# Tuning an antibody Fv against a bacterial DUF4160 domain-containing protein

Target sequence: MPTLFRAGPYRFFCYAGDRDEPPHVHVERDDNEIKFWLKPIRLQKNKGFNTIEINRIQKLVEENQRQLLEAWNDFFDIGDT

Starting Fv: VH: EVQLVESGGGLVQPGGSLRLSCAASGFTISDDRIHWVRQAPGKGLEWVAYIRPGGGTTSYADSVKGRFTISADTSKNTAYLQMNSLRAEDTAVYYCARRPSGDSQESSGFYIIAMDYWGQGTLVTVSS VL: DIQMTQSPSSLSASVGDRVTITCRASQSISFSLAWYQQKPGKAPKLLIYSANILLSGVPSRFSGSRSGTDFTLTISSLQPEDFATYYCQQHRNGRYTFGQGTKVEIK

Here is the predicted structure of the unmutated complex.
């Protein structure tokens, strides 16, 4: 589960098996995990985060979308997108 | 501390073969890309190849495709460049370099898409 | 293949000068560009990745920028230790291409 980005208490990562899915990111803190699509940015699944944290994480995803997409494409060897 | 040490360079005749090694320490190569980059005397840098040891993914520059083979032995934490059908224009210092593919250093906070650690190089001379 | 055209090939500047080195990509590479410094007899050292992110430990006088397919390395106040050759490098499409290099000499 490679780390794509770290911000404060949050670890942004992907699963190595997710190559054929649309670009997305998982974000964890402690036992909580959330999944966002990246194109467009949209919450897909939340496990344990409250509304305040969801909004904070979504802002972090929005602010870092370019770098997250670049990391996704790099990890999966996706060059044409 | 992260280190990369190249070995196996030397003098070889045109058409000959040579195998370079890149021994890594201070990190596990299975999670990263390992690159070979060469520099002919007095010239610029030229990318040669990379491997992702854990996934077996490889890529080659057109100038070496079909003649060079990159491989890795994760149990020895070492990457290799097998160079066949060598030509005079292959004469260069060959560097190996790490390119992270995941857990980048926590201090930066970002995934580093660049060659952050380099060996000191090994000279390959292809001459009659 | 994506070509990286680096300019100038060499330059001379005085200590304290602002130095600018440019790379142009032959097609869009987004921010998939790094800058390296190489001193004679030494391996290259990474300065900047993702076009504009300074590697930890690199002096803040170094900066990178992007305008379309044009990328710039700037040294805001040249120091004696900045004598070196500088290379840009793109990493789009699983292929890697270096610019031809820019030699910086202090005069």
């Amino acid at each position: 589960m490679p780390t794509l980005f770290r911000a404060g208490p949050y670890r942004f990562f992907c699963y190595a098996g997710d190559r054929d899915e649309p670009p997305h990111v998982h974000v964890e803190r402690d036992d909580n995990e959330i999944k966002f699509w990246l194109k467009p940015i949209r919450l897909q699944k939340n496990k344990g985060f409250n509304t305040i944290e969801i909004n904070r994480i979504q802002k972090l995803v929005e602010e870092n979308q370019r770098q997250l997409l670049e990391a996704w494409n790099d990890f999966f060897d996706i060059g044409d997108t | 501390e992260v280190q990369l040490v190249e070995s196996g360079g030397g003098l070889v005749q045109p058409g000959g073969s040579l195998r370079l090694s890149c021994a890594a320490s201070g990190f596990t190569i299975s999670d990263d890309r390992i690159h070979w980059v060469r520099q002919a005397p007095g010239k610029g840098l030229e990318w040669v190849a990379y491997i992702r040891p854990g996934g077996g993914t490889t890529s080659y520059a057109d100038s070496v495709k079909g003649r060079f083979t990159i491989s890795a032995d994760t149990s020895k934490n070492t990457a290799y460049l097998q160079m066949n059908s060598l030509r005079a224009e292959d004469t260069a210092v060959y560097y190996c370099a790490r390119r992270p593919s995941g857990d980048s250093q926590e201090s930066s906070g970002f995934y580093i898409i660049a060659m952050d650690y380099w060996g000191q190089g090994t000279l390959v001379t292809v001459s009659s | 293949d994506i070509q990286m055209t680096q300019s100038p090939s060499s330059l001379s500047a005085s200590v304290g000068d602002r130095v600018t080195i440019t790379c142009r990509a032959s097609q869009s590479i987004s921010f998939s560009l790094a800058w390296y410094q190489q001193k004679p007899g030494k391996a290259p050292k990474l300065l900047i990745y993702s076009a504009n992110i300074l590697l930890s430990g690199v002096p803040s006088r170094f900066s990178g920028s992007r305008s379309g397919t044009d990328f710039t390395l700037t040294i805001s106040s040249l120091q004696p230790e900045d004598f070196a050759t500088y290379y840009c490098q793109q990493h789009r499409n699983g292929r890697y291409t270096f610019g031809q290099g820019t030699k910086v000499e202090i005069k």

All structures and binding outcomes here are computed predictions, not assay results.

## 1. L:F31Y, L:N52D and L:N93G

Together, these replacements are likely an improvement on the starting design. (H: and L: mark the antibody's heavy and light chains, each numbered sequentially; unprefixed residues are the target's.)

In CDR-L1, L:F31 rests against R66, and the tyrosine extends that packing to E70. In CDR-L2, L:N52 only grazes R66, whereas the aspartate forms a salt bridge with it. Position L:93 stays peripheral. The new charge pair is a plausible contributor, though no replacement is tested alone. This candidate becomes the reference.

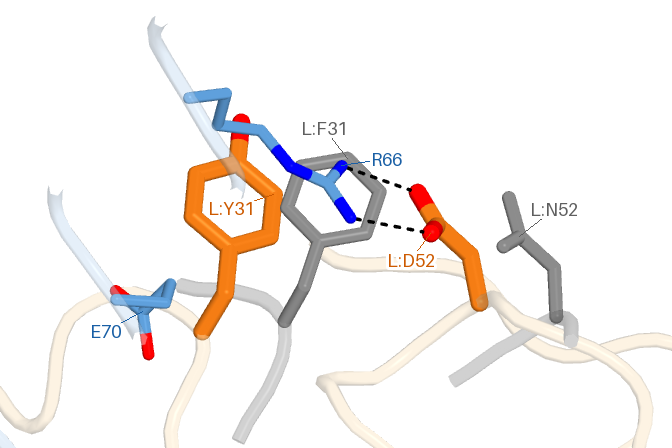
L:F31Y and L:N52D beside R66 and E70, with old side chains gray, new ones orange and target residues blue. In every panel, a dashed line is a polar contact in that particular model; the text follows the consensus of the predictions, so the two can differ.

## 2. H:R99N, H:G109K and L:I53V

Introduced into the binder, this trio gives a predicted affinity that is severely compromised. In CDR-H3, neutral H:N99 cannot keep the arginine's salt bridge to D74, and H:K109 loses the glycine's backbone hydrogen bond with R6. The shorter L:V53 gives up packing on Q67. Any of these could matter, and the reference stays.

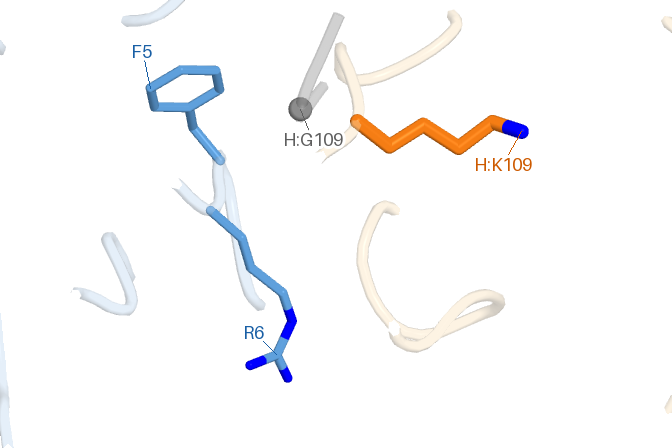
H:G109K near F5 and R6.

## 3. H:R52G, L:Y31K and L:G94N

The thing to know about this set is that it greatly weakens the predicted interaction. No reliable bound arrangement emerges, so only the old contacts offer clues. Glycine removes the CDR-H2 arginine that pairs with D77 and hydrogen-bonds to the F75 backbone. Lysine swaps the ring at L:31 for a positive charge near R66, while L:G94 had little contact to lose. All three are dropped.

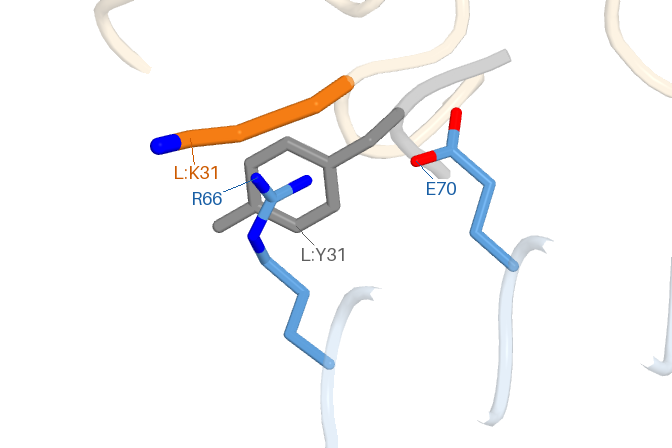
L:Y31K near R66 and E70.

## 4. H:R99K and L:H91R

For this pair, the model expects binding to rise. H:K99 preserves the salt bridge to D74. In CDR-L3, the histidine's hydrogen bond to D74 gives way to an arginine that packs against it, forms a salt bridge and reaches the I78 backbone. Another positive charge at this acidic patch probably helps. Both replacements enter the reference.

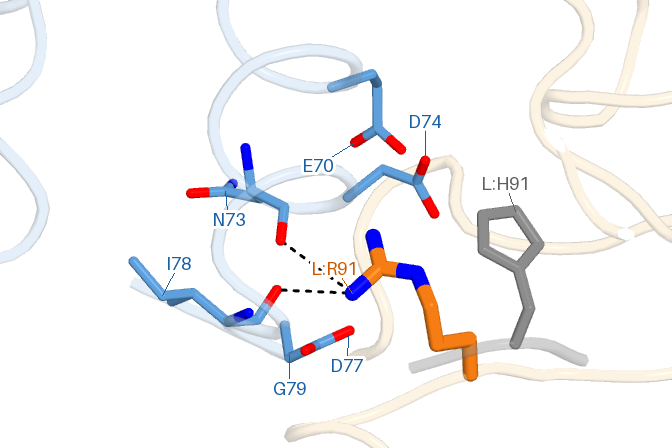
L:H91R among E70, N73, D74, D77, I78 and G79.

## 5. H:K99G and H:F110Y

For this variant, the predicted strength of binding shrinks sharply. Glycine forfeits the salt bridge to D74. H:F110 lies against F5, N64, Q67 and L68, but the tyrosine keeps only F5 and Q67, perhaps because its hydroxyl fits poorly in that partly nonpolar spot. The reference is unchanged.

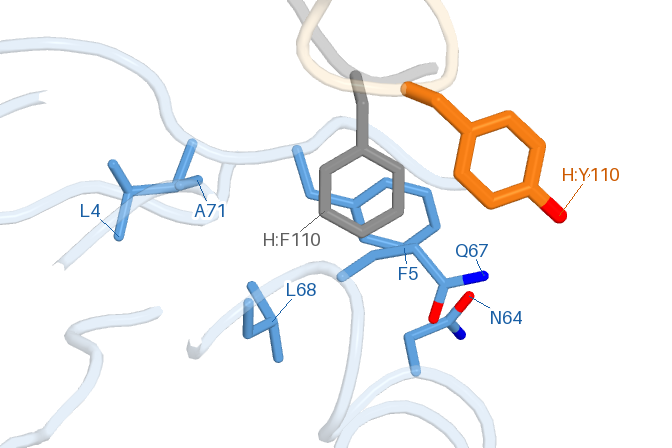
H:F110Y among L4, F5, N64, Q67, L68 and A71.

## 6. H:S101T, H:Q105T and L:Y31F

This combination is likely a wash. H:T101 packs on F75 as the serine does, and position H:105 goes from brushing R6 to a backbone hydrogen bond with it. L:F31 keeps the tyrosine's contacts with R66 and E70, suggesting that the ring matters more than the hydroxyl. None is carried forward.

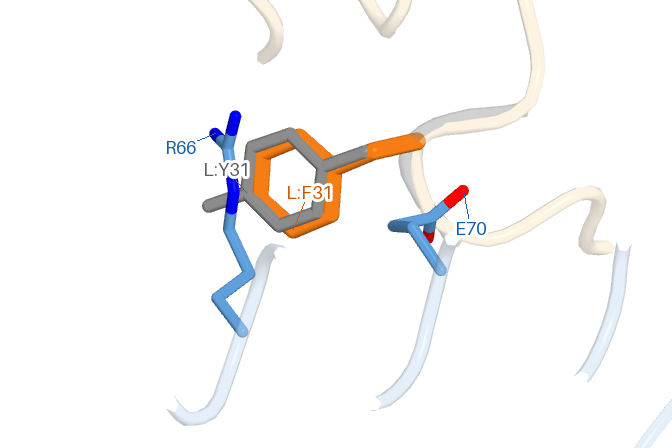
L:Y31F beside R66 and E70.

## 7. H:R52N, H:S108F and L:S50Y

With these in the binder, predicted affinity is badly compromised, and the model cannot place the antibody reliably. Asparagine lacks the charge that H:R52 offers D77. Small L:S50 hydrogen-bonds with R66 and Q67, where a tyrosine may not fit, while H:S108 has only marginal contact with F5. The reference stands.

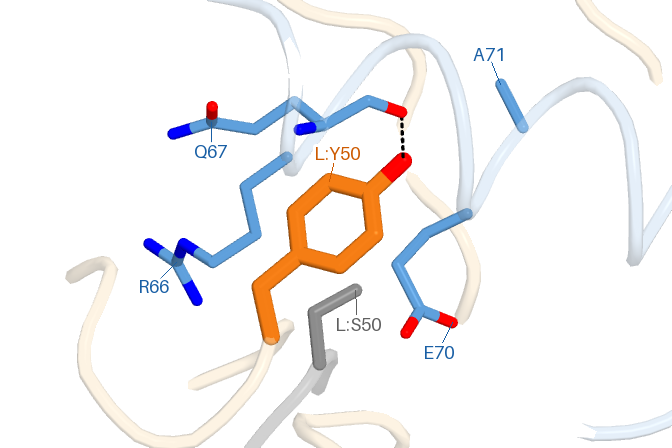
L:S50Y near R66, Q67, E70 and A71.

## 8. H:Y50H and H:K99G

The thing to know about this pair is that it weakens the modelled interaction. The shorter histidine loses the CDR-H2 tyrosine's hydrogen bond to D77, and glycine again leaves D74 without its lysine partner. The drop is smaller than in candidate 5, hinting that H:F110Y costs more than H:Y50H. Neither replacement is kept.

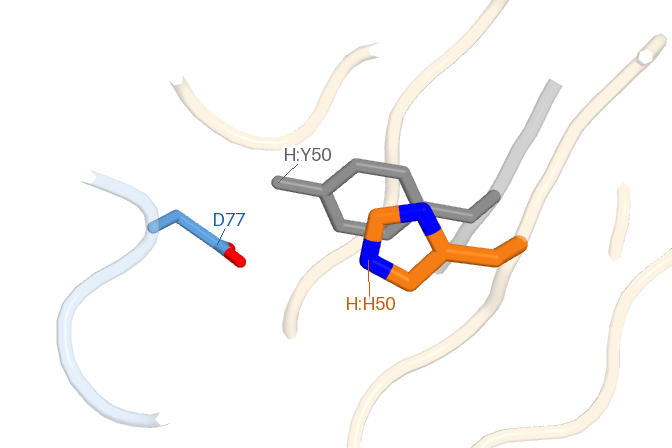
H:Y50H near D77.

## 9. H:S101I, H:S104V and H:I113L

For these CDR-H3 replacements, the model expects binding to rise. H:I101 offers the F75 ring a larger nonpolar surface than serine does. H:S104 has no consistent contact, but valine packs against T3 and R6. H:L113 retains the isoleucine's packing on E70 and D74 and loses A71, which H:F110 picks up. Better hydrophobic coverage probably explains the gain, and all three join the reference.

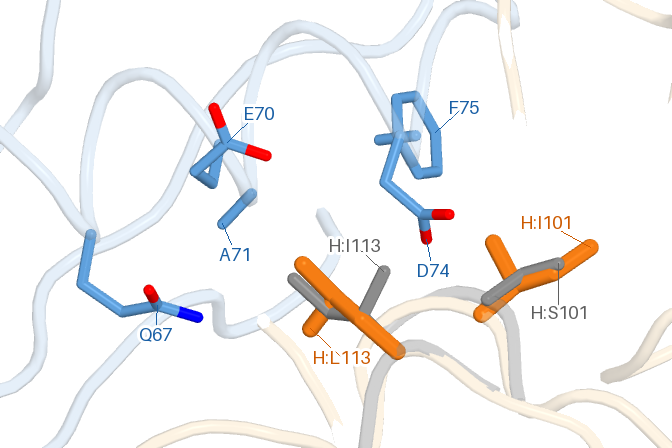
H:I113L and H:S101I beside Q67, E70, A71, D74 and F75.

## 10. H:V104W, H:L113Y and L:S50N

Here the predicted strength of binding shrinks considerably. Tryptophan all but loses the valine's packing on T3 and R6. H:Y113 adds a hydrogen bond to E70 and packing on A71, and L:N50 still hydrogen-bonds to Q67. Elsewhere, however, H:R52 loses its D77 salt bridge and H:F110 leaves L68 and A71. The extra bulk may displace neighboring contacts. The reference stays.

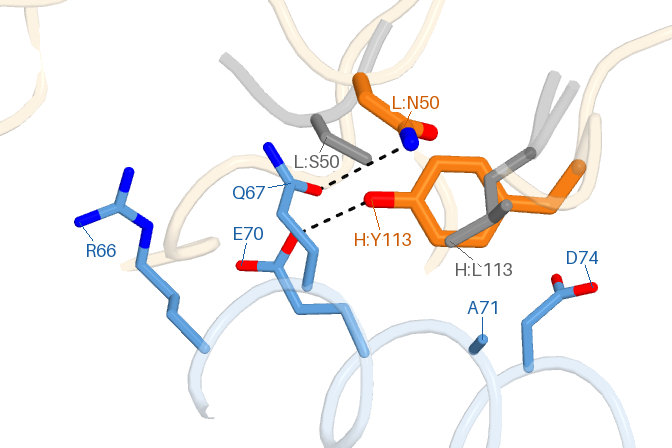
H:L113Y and L:S50N near R66, Q67, E70, A71 and D74.

## 11. H:R52L and L:S32A

This pair is likely a major setback. Leucine can reproduce neither the arginine's salt bridge to D77 nor its hydrogen bond to the F75 backbone. Alanine loses the hydrogen bonds that L:S32 makes with E70. A new salt bridge between L:R91 and E70 apparently cannot compensate, and both replacements are discarded.

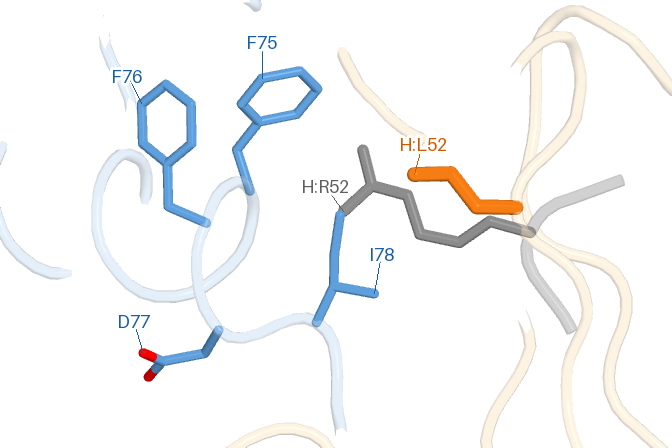
H:R52L near F75, F76, D77 and I78.

## 12. H:T57N, H:Y111E and L:Y31L

Introduced together, these give a computed affinity that is heavily compromised. H:Y111 packs on L4, A71 and D74 and hydrogen-bonds to D74 and the A71 and F75 backbones. Glutamate trades that network for a negative charge beside D74, making it the leading suspect. L:L31 keeps its packing but loses the backbone hydrogen bond to E70, and H:57 stays marginal. The reference holds.

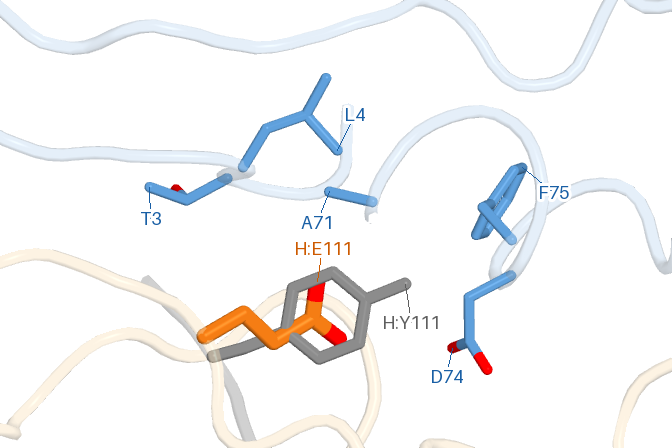
H:Y111E among T3, L4, A71, D74 and F75.

## 13. L:Y31R, L:Y49S and L:S50D

The thing to know about this trio is that it drastically weakens the predicted interaction, leaving no dependable model of the complex. Arginine replaces the ring lying against R66 and may repel that residue. Aspartate puts a charge near E70, where L:S50 hydrogen-bonds to Q67. Framework residue L:Y49 only skims Q67, though it could support nearby loops. Nothing is carried forward.

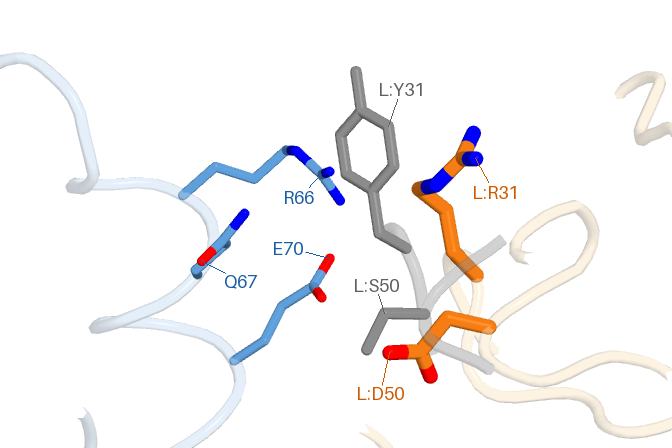
L:Y31R and L:S50D near R66, Q67 and E70.

## 14. H:R33P, H:D103L and H:L113T

For this set, the model expects binding to fall. In CDR-H1, H:R33 forms salt bridges with D74 and D77 and hydrogen-bonds to the target backbone; proline does neither. The smaller H:T113 keeps D74 but loses E70. H:L103 gains packing on T3 and R6, yet H:V104 loses those same contacts, so that may be only an exchange. The reference remains.

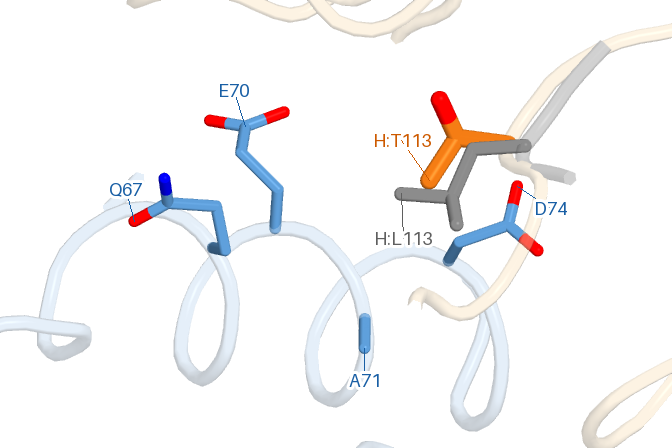
H:L113T near Q67, E70, A71 and D74.

## 15. H:G109L, L:I53Y and L:R91Q

For this variant, the predicted strength of binding shrinks. Neutral L:Q91 loses the arginine's hold on D74 and I78. Like lysine earlier, leucine at H:109 loses the backbone hydrogen bond with R6, although H:S108 now makes one. Glycine may suit the loop's shape here. L:Y53 still packs on Q67. These replacements are not adopted.

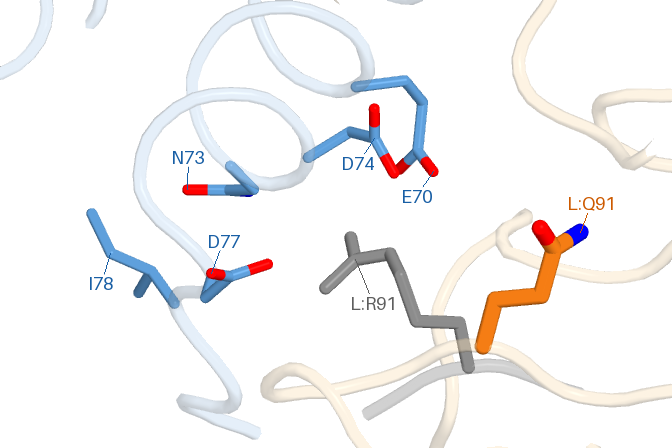
L:R91Q among E70, N73, D74, D77 and I78.

## What the target wants

Candidate 9 is the best overall, with a confidently modelled interface and far better predicted binding than the start. It carries H:R99K, H:S101I, H:S104V, H:I113L, L:F31Y, L:N52D, L:H91R and L:N93G.

Final Fv: VH: EVQLVESGGGLVQPGGSLRLSCAASGFTISDDRIHWVRQAPGKGLEWVAYIRPGGGTTSYADSVKGRFTISADTSKNTAYLQMNSLRAEDTAVYYCARKPIGDVQESSGFYILAMDYWGQGTLVTVSS VL: DIQMTQSPSSLSASVGDRVTITCRASQSISYSLAWYQQKPGKAPKLLIYSADILLSGVPSRFSGSRSGTDFTLTISSLQPEDFATYYCQQRRGGRYTFGQGTKVEIK

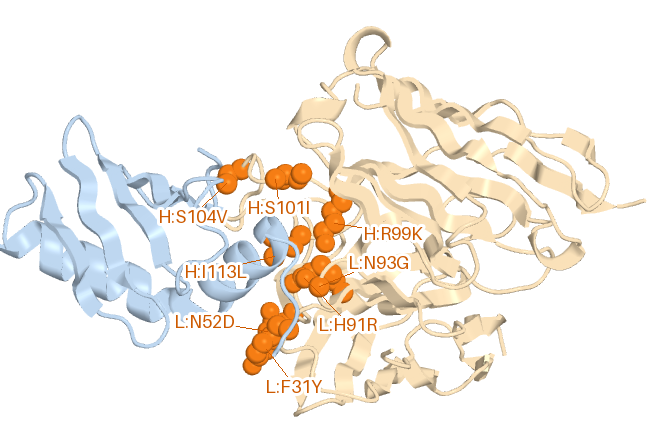
The final complex, with the target pale blue, the binder pale orange and side chains that differ from the start as orange spheres.

Because the replacements come in groups, preferences at single positions are inferences. The predictions favor positive charge around D74 and D77: arginine at H:33, H:52 and L:91, and lysine or arginine at H:99, supported by a hydrogen bond from H:Y50. Along the target helix, they favor aspartate at L:52 opposite R66, an aromatic ring at L:31, and small hydrogen-bonding serines at L:32 and L:50.

In CDR-H3, they favor H:F110 and H:Y111 between the target's first strand and its helix, glycine at H:109 for backbone pairing with R6, and medium aliphatic side chains at H:101, H:104 and H:113.

They disfavor removing the positive charges, placing an acid beside D74 or a base at L:31, and putting bulky rings at H:104, H:113 or L:50.